The target was an acyl-CoA thioesterase from Actinomycetes.

Target sequence: MPVPGNAAKRHIIAVNGSDVWRSEFRLRFGDFDGLGHLTASVYLAFFEETRSAWMTGTLGVAYPTYVVATQHIEYLHEVTPDDGAVSVELALREVRTSSFRVVEHLTTAGYLCARSTATLAMWDMERRQSRPITPDERAVFEAYLAEPTHPMTP

Starting minibinder sequence: NEAARELEAELERLEHAILSQEEKKAAVRQLIRGFERLARDGGLSKKSREEFQEMADWLERLANLNLPDPAFHAVASKGKRSLRWIMAEDAQ

Predicted structure:
């Protein structure tokens, strides 16, 4: 049986009293390679699923329409099968005309295990090109724009 | 500043409130009035008044949107943190 939805089962859509988004992911044996290491592709999947849940949850849309222009990831602490779950927190650092920058912290058991900084661009599916962030989208994204001294400031 | 304390209390309540879309829109309009009152408060610095007006302007762009709960709660949280920050800077 495939183990789809590891990320999808435990998305914490609402972050009470906070301007950061949090998603939770249950770890499964298939997330680790034969040496017990959480694979790079699984880290990427957790970040992508967090972005997707954030955008669909905050905009009320069926699916996100963005592309990743750049991404930088730091691996800071090992994740082991015994950890059971990880949490990804997401906040925005910058909102430009068509793009915005997200910072994501992957944590478990109080450890910061990975940090991602990525530039995302809104995408026009019909024209197959980037598009401006709409005024409505921008206003909602600005609620997640963290102050320079915010804990998730790179 | 009594107006700031009243606004902060409302923002704290809204951070966790489960409201209908009409109630959310009414809450956003009430927040706009609260920030505009601070934007006109002669006891605050010009910089602080301008920052409060920017908060009101931002909320105006949200006033007619049907915000899902996570977005509405994030708006309230941002409002509360910004209010606290601006008031702390004004006191210095």
């Amino acid at each position: 049986m495939p183990v789809p939805g590891n990320a999808a089962k435990r998305h914490i859509i609402a972050v009470n009293g906070s301007d950061v988004w949090r998603s939770e992911f249950r770890l499964r044996f298939g997330d680790f390679d034969g040496l017990g290491h959480l694979t790079a592709s699984v880290y990427l999947a957790f970040f992508e699923e967090t972005r997707s849940a954030w955008m669909t949850g905050t905009l009320g849309v069926a699916y996100p329409t963005y592309v990743v222009a750049t991404q930088h990831i730091e691996y800071l602490h090992e994740v082991t099968p015994d950890d059971g779950a990880v949490s990804v927190e997401l906040a925005l650092r910058e909102v430009r005309t068509s793009s915005f920058r997200v910072v994501e912290h992957l944590t478990t058991a109080g450890y910061l295990c990975a940090r991602s900084t990525a530039t995302l661009a809104m995408w026009d599916m019909e024209r197959r090109q980037s598009r401006p962030i709409t005024p409505d989208e921008r206003a909602v994204f600005e609620a997640y724009l963290a102050e320079p001294t915010h804990p998730m400031t790179p | 500043n009594e107006a700031a304390r009243e606004l902060e209390a409302e923002l704290e309540r809204l951070e966790h409130a489960i409201l209908s879309q009409e109630e959310k829109k009414a809450a956003v309009r009430q927040l706009i009035r609260g920030f505009e009152r601070l934007a006109r408060d002669g006891g605050l610095s010009k910089k602080s008044r301008e920052e409060f007006q920017e908060m009101a302007d931002w909320l105006e762009r949200l006033a007619n949107l049907n915000l899902p709960d996570p977005a509405f709660h994030a708006v309230a949280s941002k409002g509360k943190r910004s209010l606290r920050w601006i008031m702390a800077e004004d006191a210095q």

All structures and changes in binding described here were predicted by computation, and none was measured.

## Trial 1: E15L + A71I

Together, E15L + A71I were expected to hurt binding severely. In the starting design, E15 in the binder's helix 1 had no stable contact with the target, while A71 in helix 4 rested against target T58. After the swaps, the binder could no longer be placed on the target with confidence.

Alanine lets a helix approach another surface closely, whereas isoleucine branches right beside the backbone and needs more room. Crowding at target T58 is therefore a plausible cause, although the effect of A71I could not be separated from that of E15L. The starting sequence remained the working design.

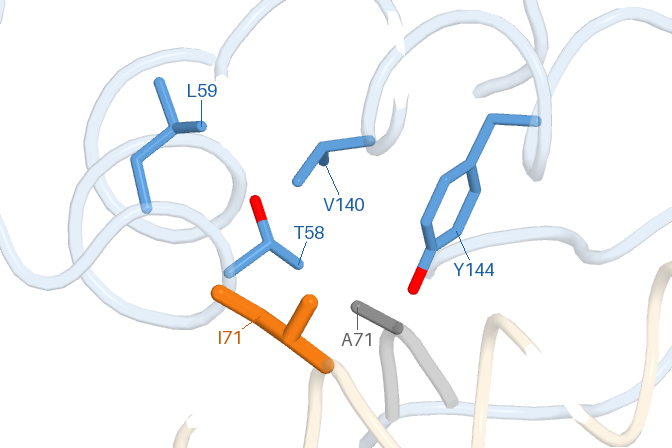
The A71I swap beside target T58, L59, V140 and Y144, with the old side chain in gray, the new one in orange and target residues in blue. The close-ups each come from a single predicted structure, whose polar contacts are dashed; the description keeps to bonds found in a majority of the models.

## Trial 2: R81F

R81F, in helix 4, was expected to hurt binding badly. Binder R81 had formed a salt bridge with target D19 and a hydrogen bond to the backbone of target G17, both in a loop. The variant had no reliable bound arrangement.

Phenylalanine is large, like arginine, but its side chain has neither a positive charge nor a hydrogen-bond donor. The swap probably left an acidic, polar patch facing a ring that could not replace the lost interactions. The working design kept R81.

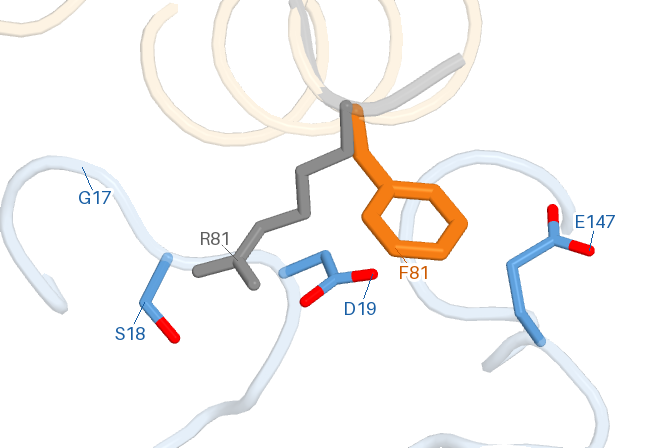
R81F with target G17, S18, D19 and E147, the variant laid onto the earlier design's pose.

## Trial 3: E15R + W58F

The pair E15R + W58F was expected to hurt a great deal. Binder E15 had no lasting partner on the target, but W58 in helix 3 lay across target A139, E142 and A143 and donated a hydrogen bond to the backbone of A139. Where the variant would sit was uncertain.

Replacing tryptophan with phenylalanine can look conservative, yet it shrinks the ring surface and removes the NH group that donates the hydrogen bond. That loss could explain the outcome, though the charge reversal at binder position 15 may also have contributed. Neither swap was kept.

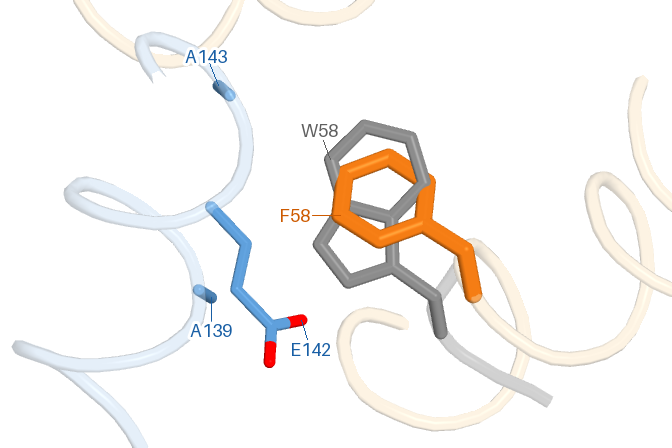
W58F shown with target A139, E142 and A143.

## Trial 4: A74Y + S77Q

A74Y + S77Q, both in helix 4, were expected to hurt binding greatly. Binder A74 had nestled against target Y144, and binder S77 had only grazed target S18 and D19. No trustworthy complex emerged for the variant.

These positions lay about a helical turn apart on the side facing the target, and both swaps added bulk. The larger side chains may have held the helix away from the surface, but the trial could not show which mattered more. The working design was unchanged.

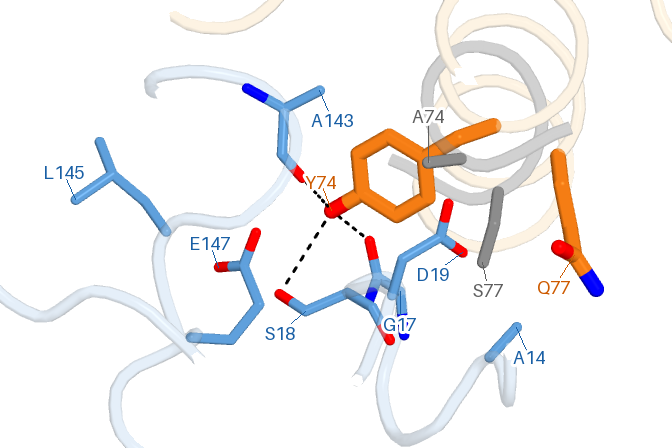
A74Y + S77Q among target residues including G17, S18, D19, A143, L145 and E147.

## Trial 5: A74L

On its own, A74L was expected to hurt by a wide margin. In place of the fit between binder A74 and target Y144, there was no dependable placement of the binder at all.

Leucine is nonpolar and forms helices readily, so its size is the likeliest problem. Read alongside the previous trial, this suggested that the space at binder position 74 suited little more than a methyl group. A small residue in an interface does not always mark a gap to be filled. A74 stayed.

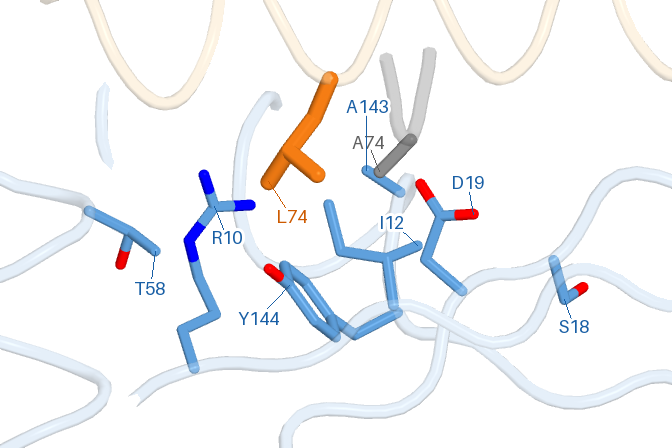
A74L with surrounding target residues, including S18, D19, T58, A143 and Y144.

## Trial 6: L62A

The helix 3 swap L62A was expected to hurt, though less drastically than the earlier swaps. Binder L62 had leaned on target A139, one turn along from binder W58. With alanine there, the prediction did not settle on a convincing complex.

Target A139 offered only a short side chain, so the binder probably needed leucine's reach to cover it. Whereas position 74 had seemed to need a small residue, position 62 seemed to need a larger one. The leucine was retained.

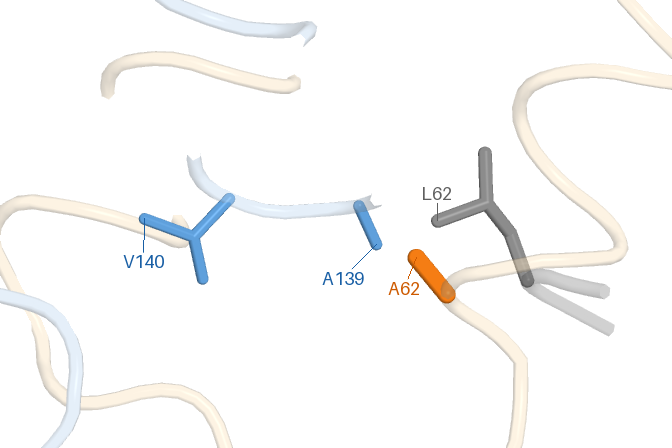
L62A opposite target A139 and V140.

## Trial 7: H16N

H16N, in helix 1, was expected to help binding. Binder H16 had made no consistent contact, and the asparagine that replaced it just brushed target G17. Helix 4 also adjusted: binder S77 came to rest against target D19, while binder R81 lost its hydrogen bond to the backbone of target G17.

A smaller polar side chain may have let the binder settle more comfortably along this target loop. With contacts both gained and lost, however, the exact source of the benefit was unclear. H16N entered the working design.

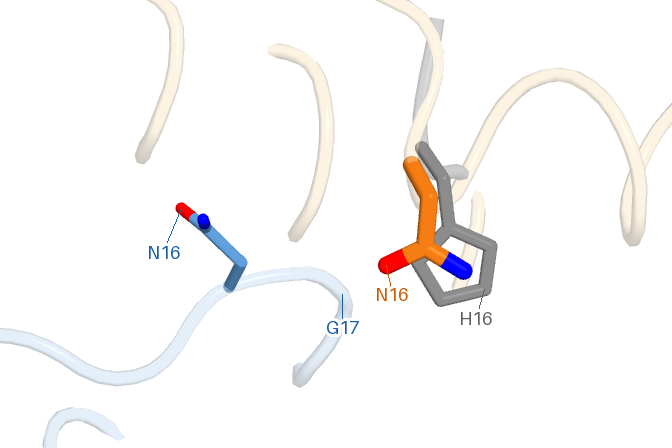
The binder's H16N swap near the target's N16 and G17.

## Trial 8: M55K

Introducing M55K into helix 3 was expected to help. The methionine had not engaged the target in any steady way, whereas the lysine reached just far enough to touch target E147. Elsewhere, binder K78 stopped packing against target E142.

Lysine put a positive charge near an acidic loop residue, and opposite charges attract even without close contact. This is a reasonable explanation for the gain, although K55 showed no salt bridge at this stage. The working design now carried H16N + M55K.

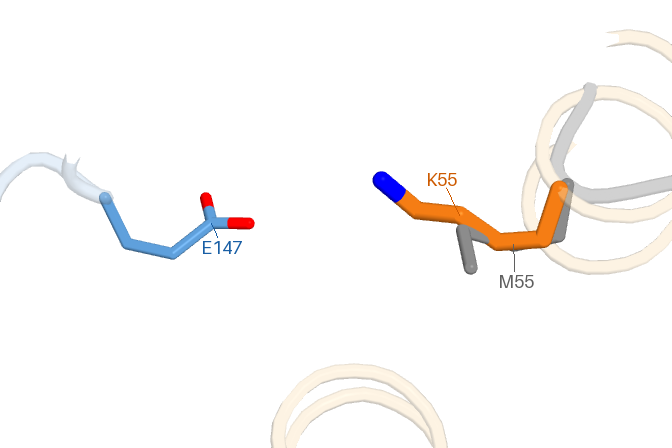
M55K shown with target E147.

## Trial 9: L67V

L67V, in the loop between helices 3 and 4, was expected to hurt binding. Binder L67 had lightly touched target V140, and the valine skimmed target A139 instead. The change spread into helix 3. Binder W58 moved its hydrogen bond from the backbone of target A139 to that of E142 and lost its packing against E142. Binder R61 and L62 both gained packing against target E142, and L62 left target V140.

This pattern suggests that the shorter, branched valine shifted how helix 3 sat on the target helix. A residue with little direct contact may still position its neighbours. The swap was dropped.

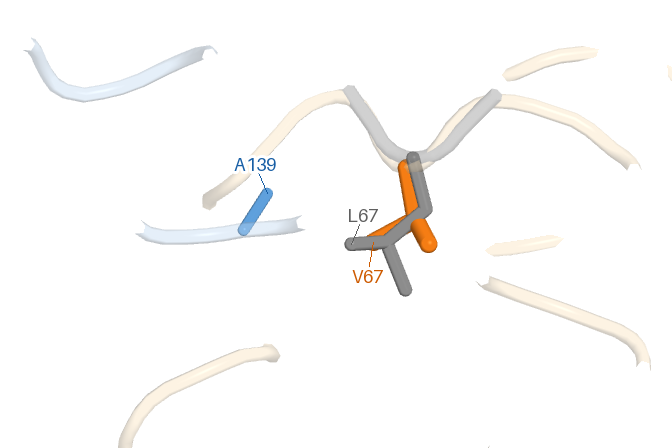
L67V beside target A139, with the old binder laid onto the new pose.

## Trial 10: H73K

In helix 4, H73K was expected to hurt. Binder H73 had been hydrogen-bonded to target N16, while the lysine made only glancing contact with target S18.

Histidine holds its hydrogen-bonding atoms in a compact, rigid ring, and lysine carries its amino group at the end of a flexible chain. The ring probably suited the distance and angle to target N16 better, and that neutral side chain offered no salt bridge in return. H73 remained in the working design.

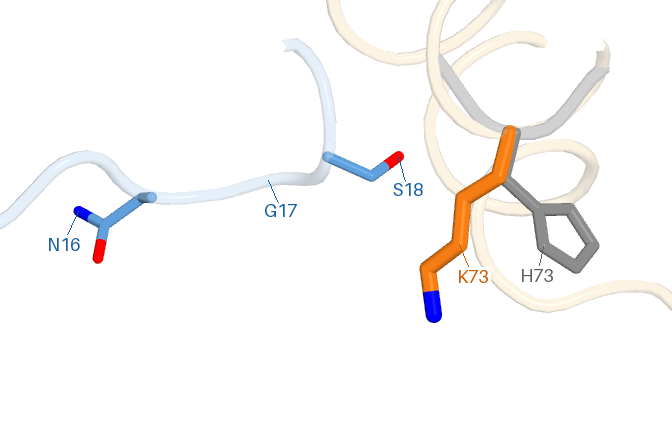
H73K alongside target N16, G17 and S18.

## Trial 11: W85R

The swap W85R, toward the end of helix 4, was expected to help binding. Binder W85 had lain against target T149, and the arginine formed a salt bridge with target E147 instead.

This polar stretch of target loop seems to have offered more to a charged partner than to a large aromatic ring. As with M55K, predicted binding improved when a positive side chain was placed near target E147. W85R was carried forward with H16N + M55K.

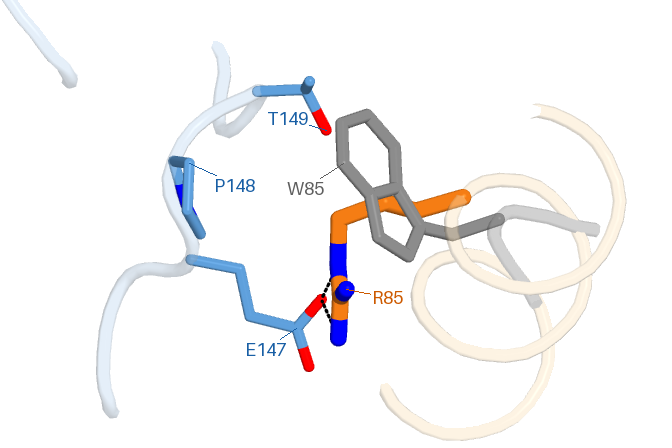
W85R next to target E147, P148 and T149.

## Trial 12: H73K

Tried again with W85R in place, H73K was expected to hurt, this time severely. In this working design, binder H73 both hydrogen-bonded to target N16 and packed against it. The lysine gave that up for a faint contact with target G17.

The histidine's closer fit may explain why more was lost this time. A setback in both backgrounds also suggested that positive charge was not useful everywhere, and that its value depended on the partner it faced. The swap was again left out.

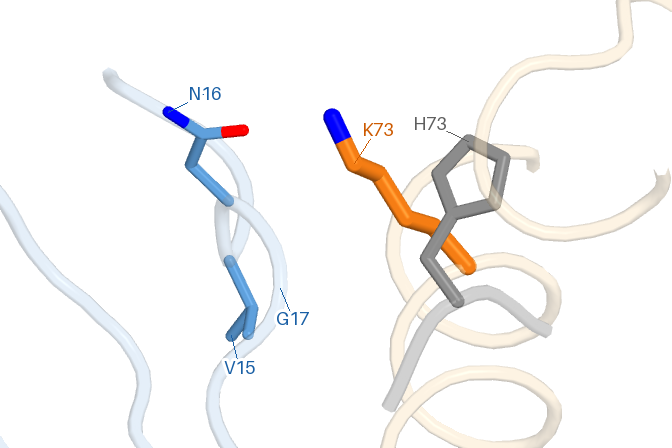
H73K alongside target V15, N16 and G17.

## Trial 13: P70Y

P70Y, at the start of helix 4, was expected to hurt binding sharply. The ring of binder P70 had sat against target W21, and its backbone had formed a hydrogen bond with target Y144. The tyrosine variant could not be assigned a reliable position.

Proline fits well against aromatic rings, and its restricted backbone suits the first turn of a helix. Tyrosine probably demanded too much space while also removing that restraint. The working design kept P70.

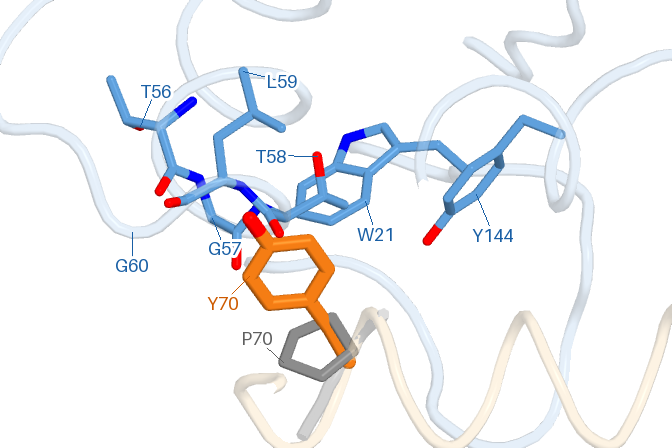
P70Y with target residues including W21, T58, L59 and Y144, the variant laid onto the earlier design's pose.

## Trial 14: N66K

The loop swap N66K was expected to hurt a great deal. Neither asparagine nor lysine at binder position 66 made a persistent contact with the target, so the contacts did not explain the result.

Asparagine readily adopts backbone angles that most residues find less favorable, and it may have shaped the turn between helices 3 and 4. That remains a conjecture. N66 was retained.

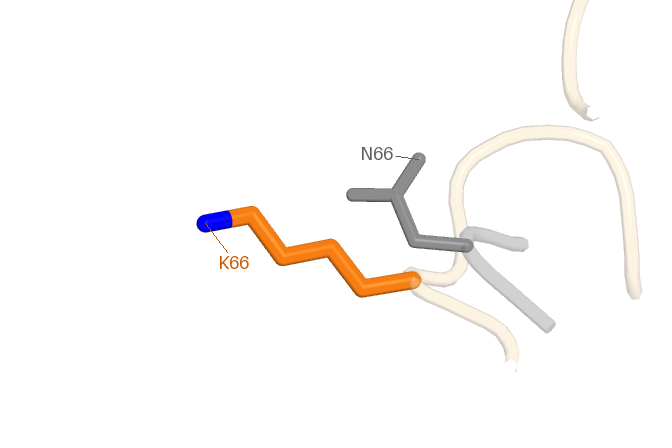
N66K, with no target residue close enough to be drawn.

## Trial 15: E6R + E15Q

Made together in helix 1, E6R + E15Q were expected to help binding. Binder position 6 had no regular target contact before or after. By this stage, binder E15 had a backbone-to-backbone hydrogen bond with target G17, and Q15 also hydrogen-bonded to the G17 backbone. In addition, binder S77 gained a hydrogen bond to target D19.

Glutamine's amide can donate a hydrogen bond, which charged glutamate's side chain cannot. Both swaps also made the binder more positive, which may have suited the acidic site. Neither was tested alone, so the credit belonged to the pair, and both were kept.

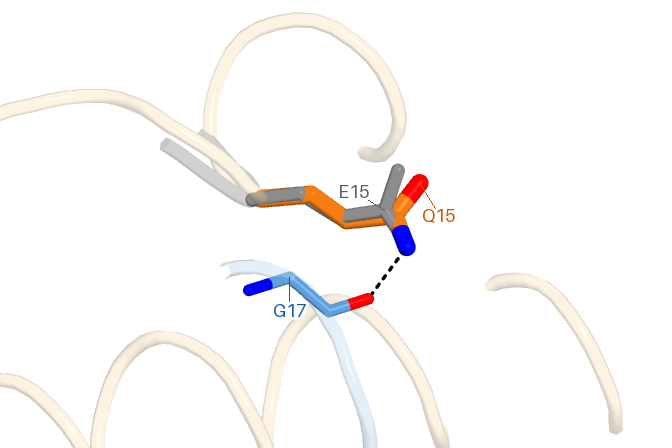
E15Q beside target G17.

## The resulting design

The best design carried E6R + E15Q + H16N + M55K + W85R. Together these swaps were expected to help binding greatly relative to the start, and the interface was predicted with confidence.

Final sequence: NEAARRLEAELERLQNAILSQEEKKAAVRQLIRGFERLARDGGLSKKSREEFQEKADWLERLANLNLPDPAFHAVASKGKRSLRRIMAEDAQ

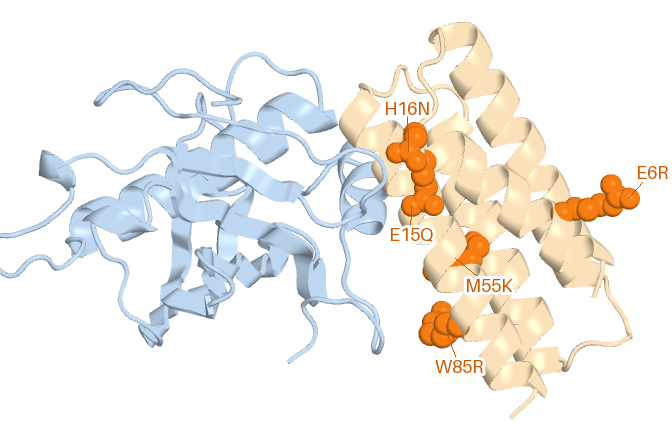
The whole final complex, with the target in pale blue, the binder in pale orange and the side chains that differ from the start as orange spheres.

## What the predictions favored

Binder helices 3 and 4 carried most of the modelled interface. Against the target helix bearing A139, V140, E142 and A143, the predictions favored substantial nonpolar side chains: leucine at binder position 62 and probably tryptophan at 58, with its ring hydrogen bond. Binder R61 paired with target E142, and binder L65 and P68 rested on target D136 and T58 respectively, though these positions were never varied. Near target W21, T58 and Y144, compact residues were preferred: binder P70, A74 and, less certainly, A71.

The target's loops called for polar partners. In the final complex, target E147 formed salt bridges with binder K55, K78 and R85 and a hydrogen bond with binder S82. Along target N16 to D19, binder Q15, H73 and S77 supplied hydrogen bonds, and asparagine was preferred to histidine at binder position 16. Binder R81 bridged to target D19 while lying against target H150 and P151.

The predictions argued against adding bulk at the start of helix 4, trimming the nonpolar face of helix 3, or replacing binder R81 with a nonpolar ring or H73 with lysine. They also favored keeping binder N66 and L67 in the connecting loop, even though these residues had little or no direct contact with the target.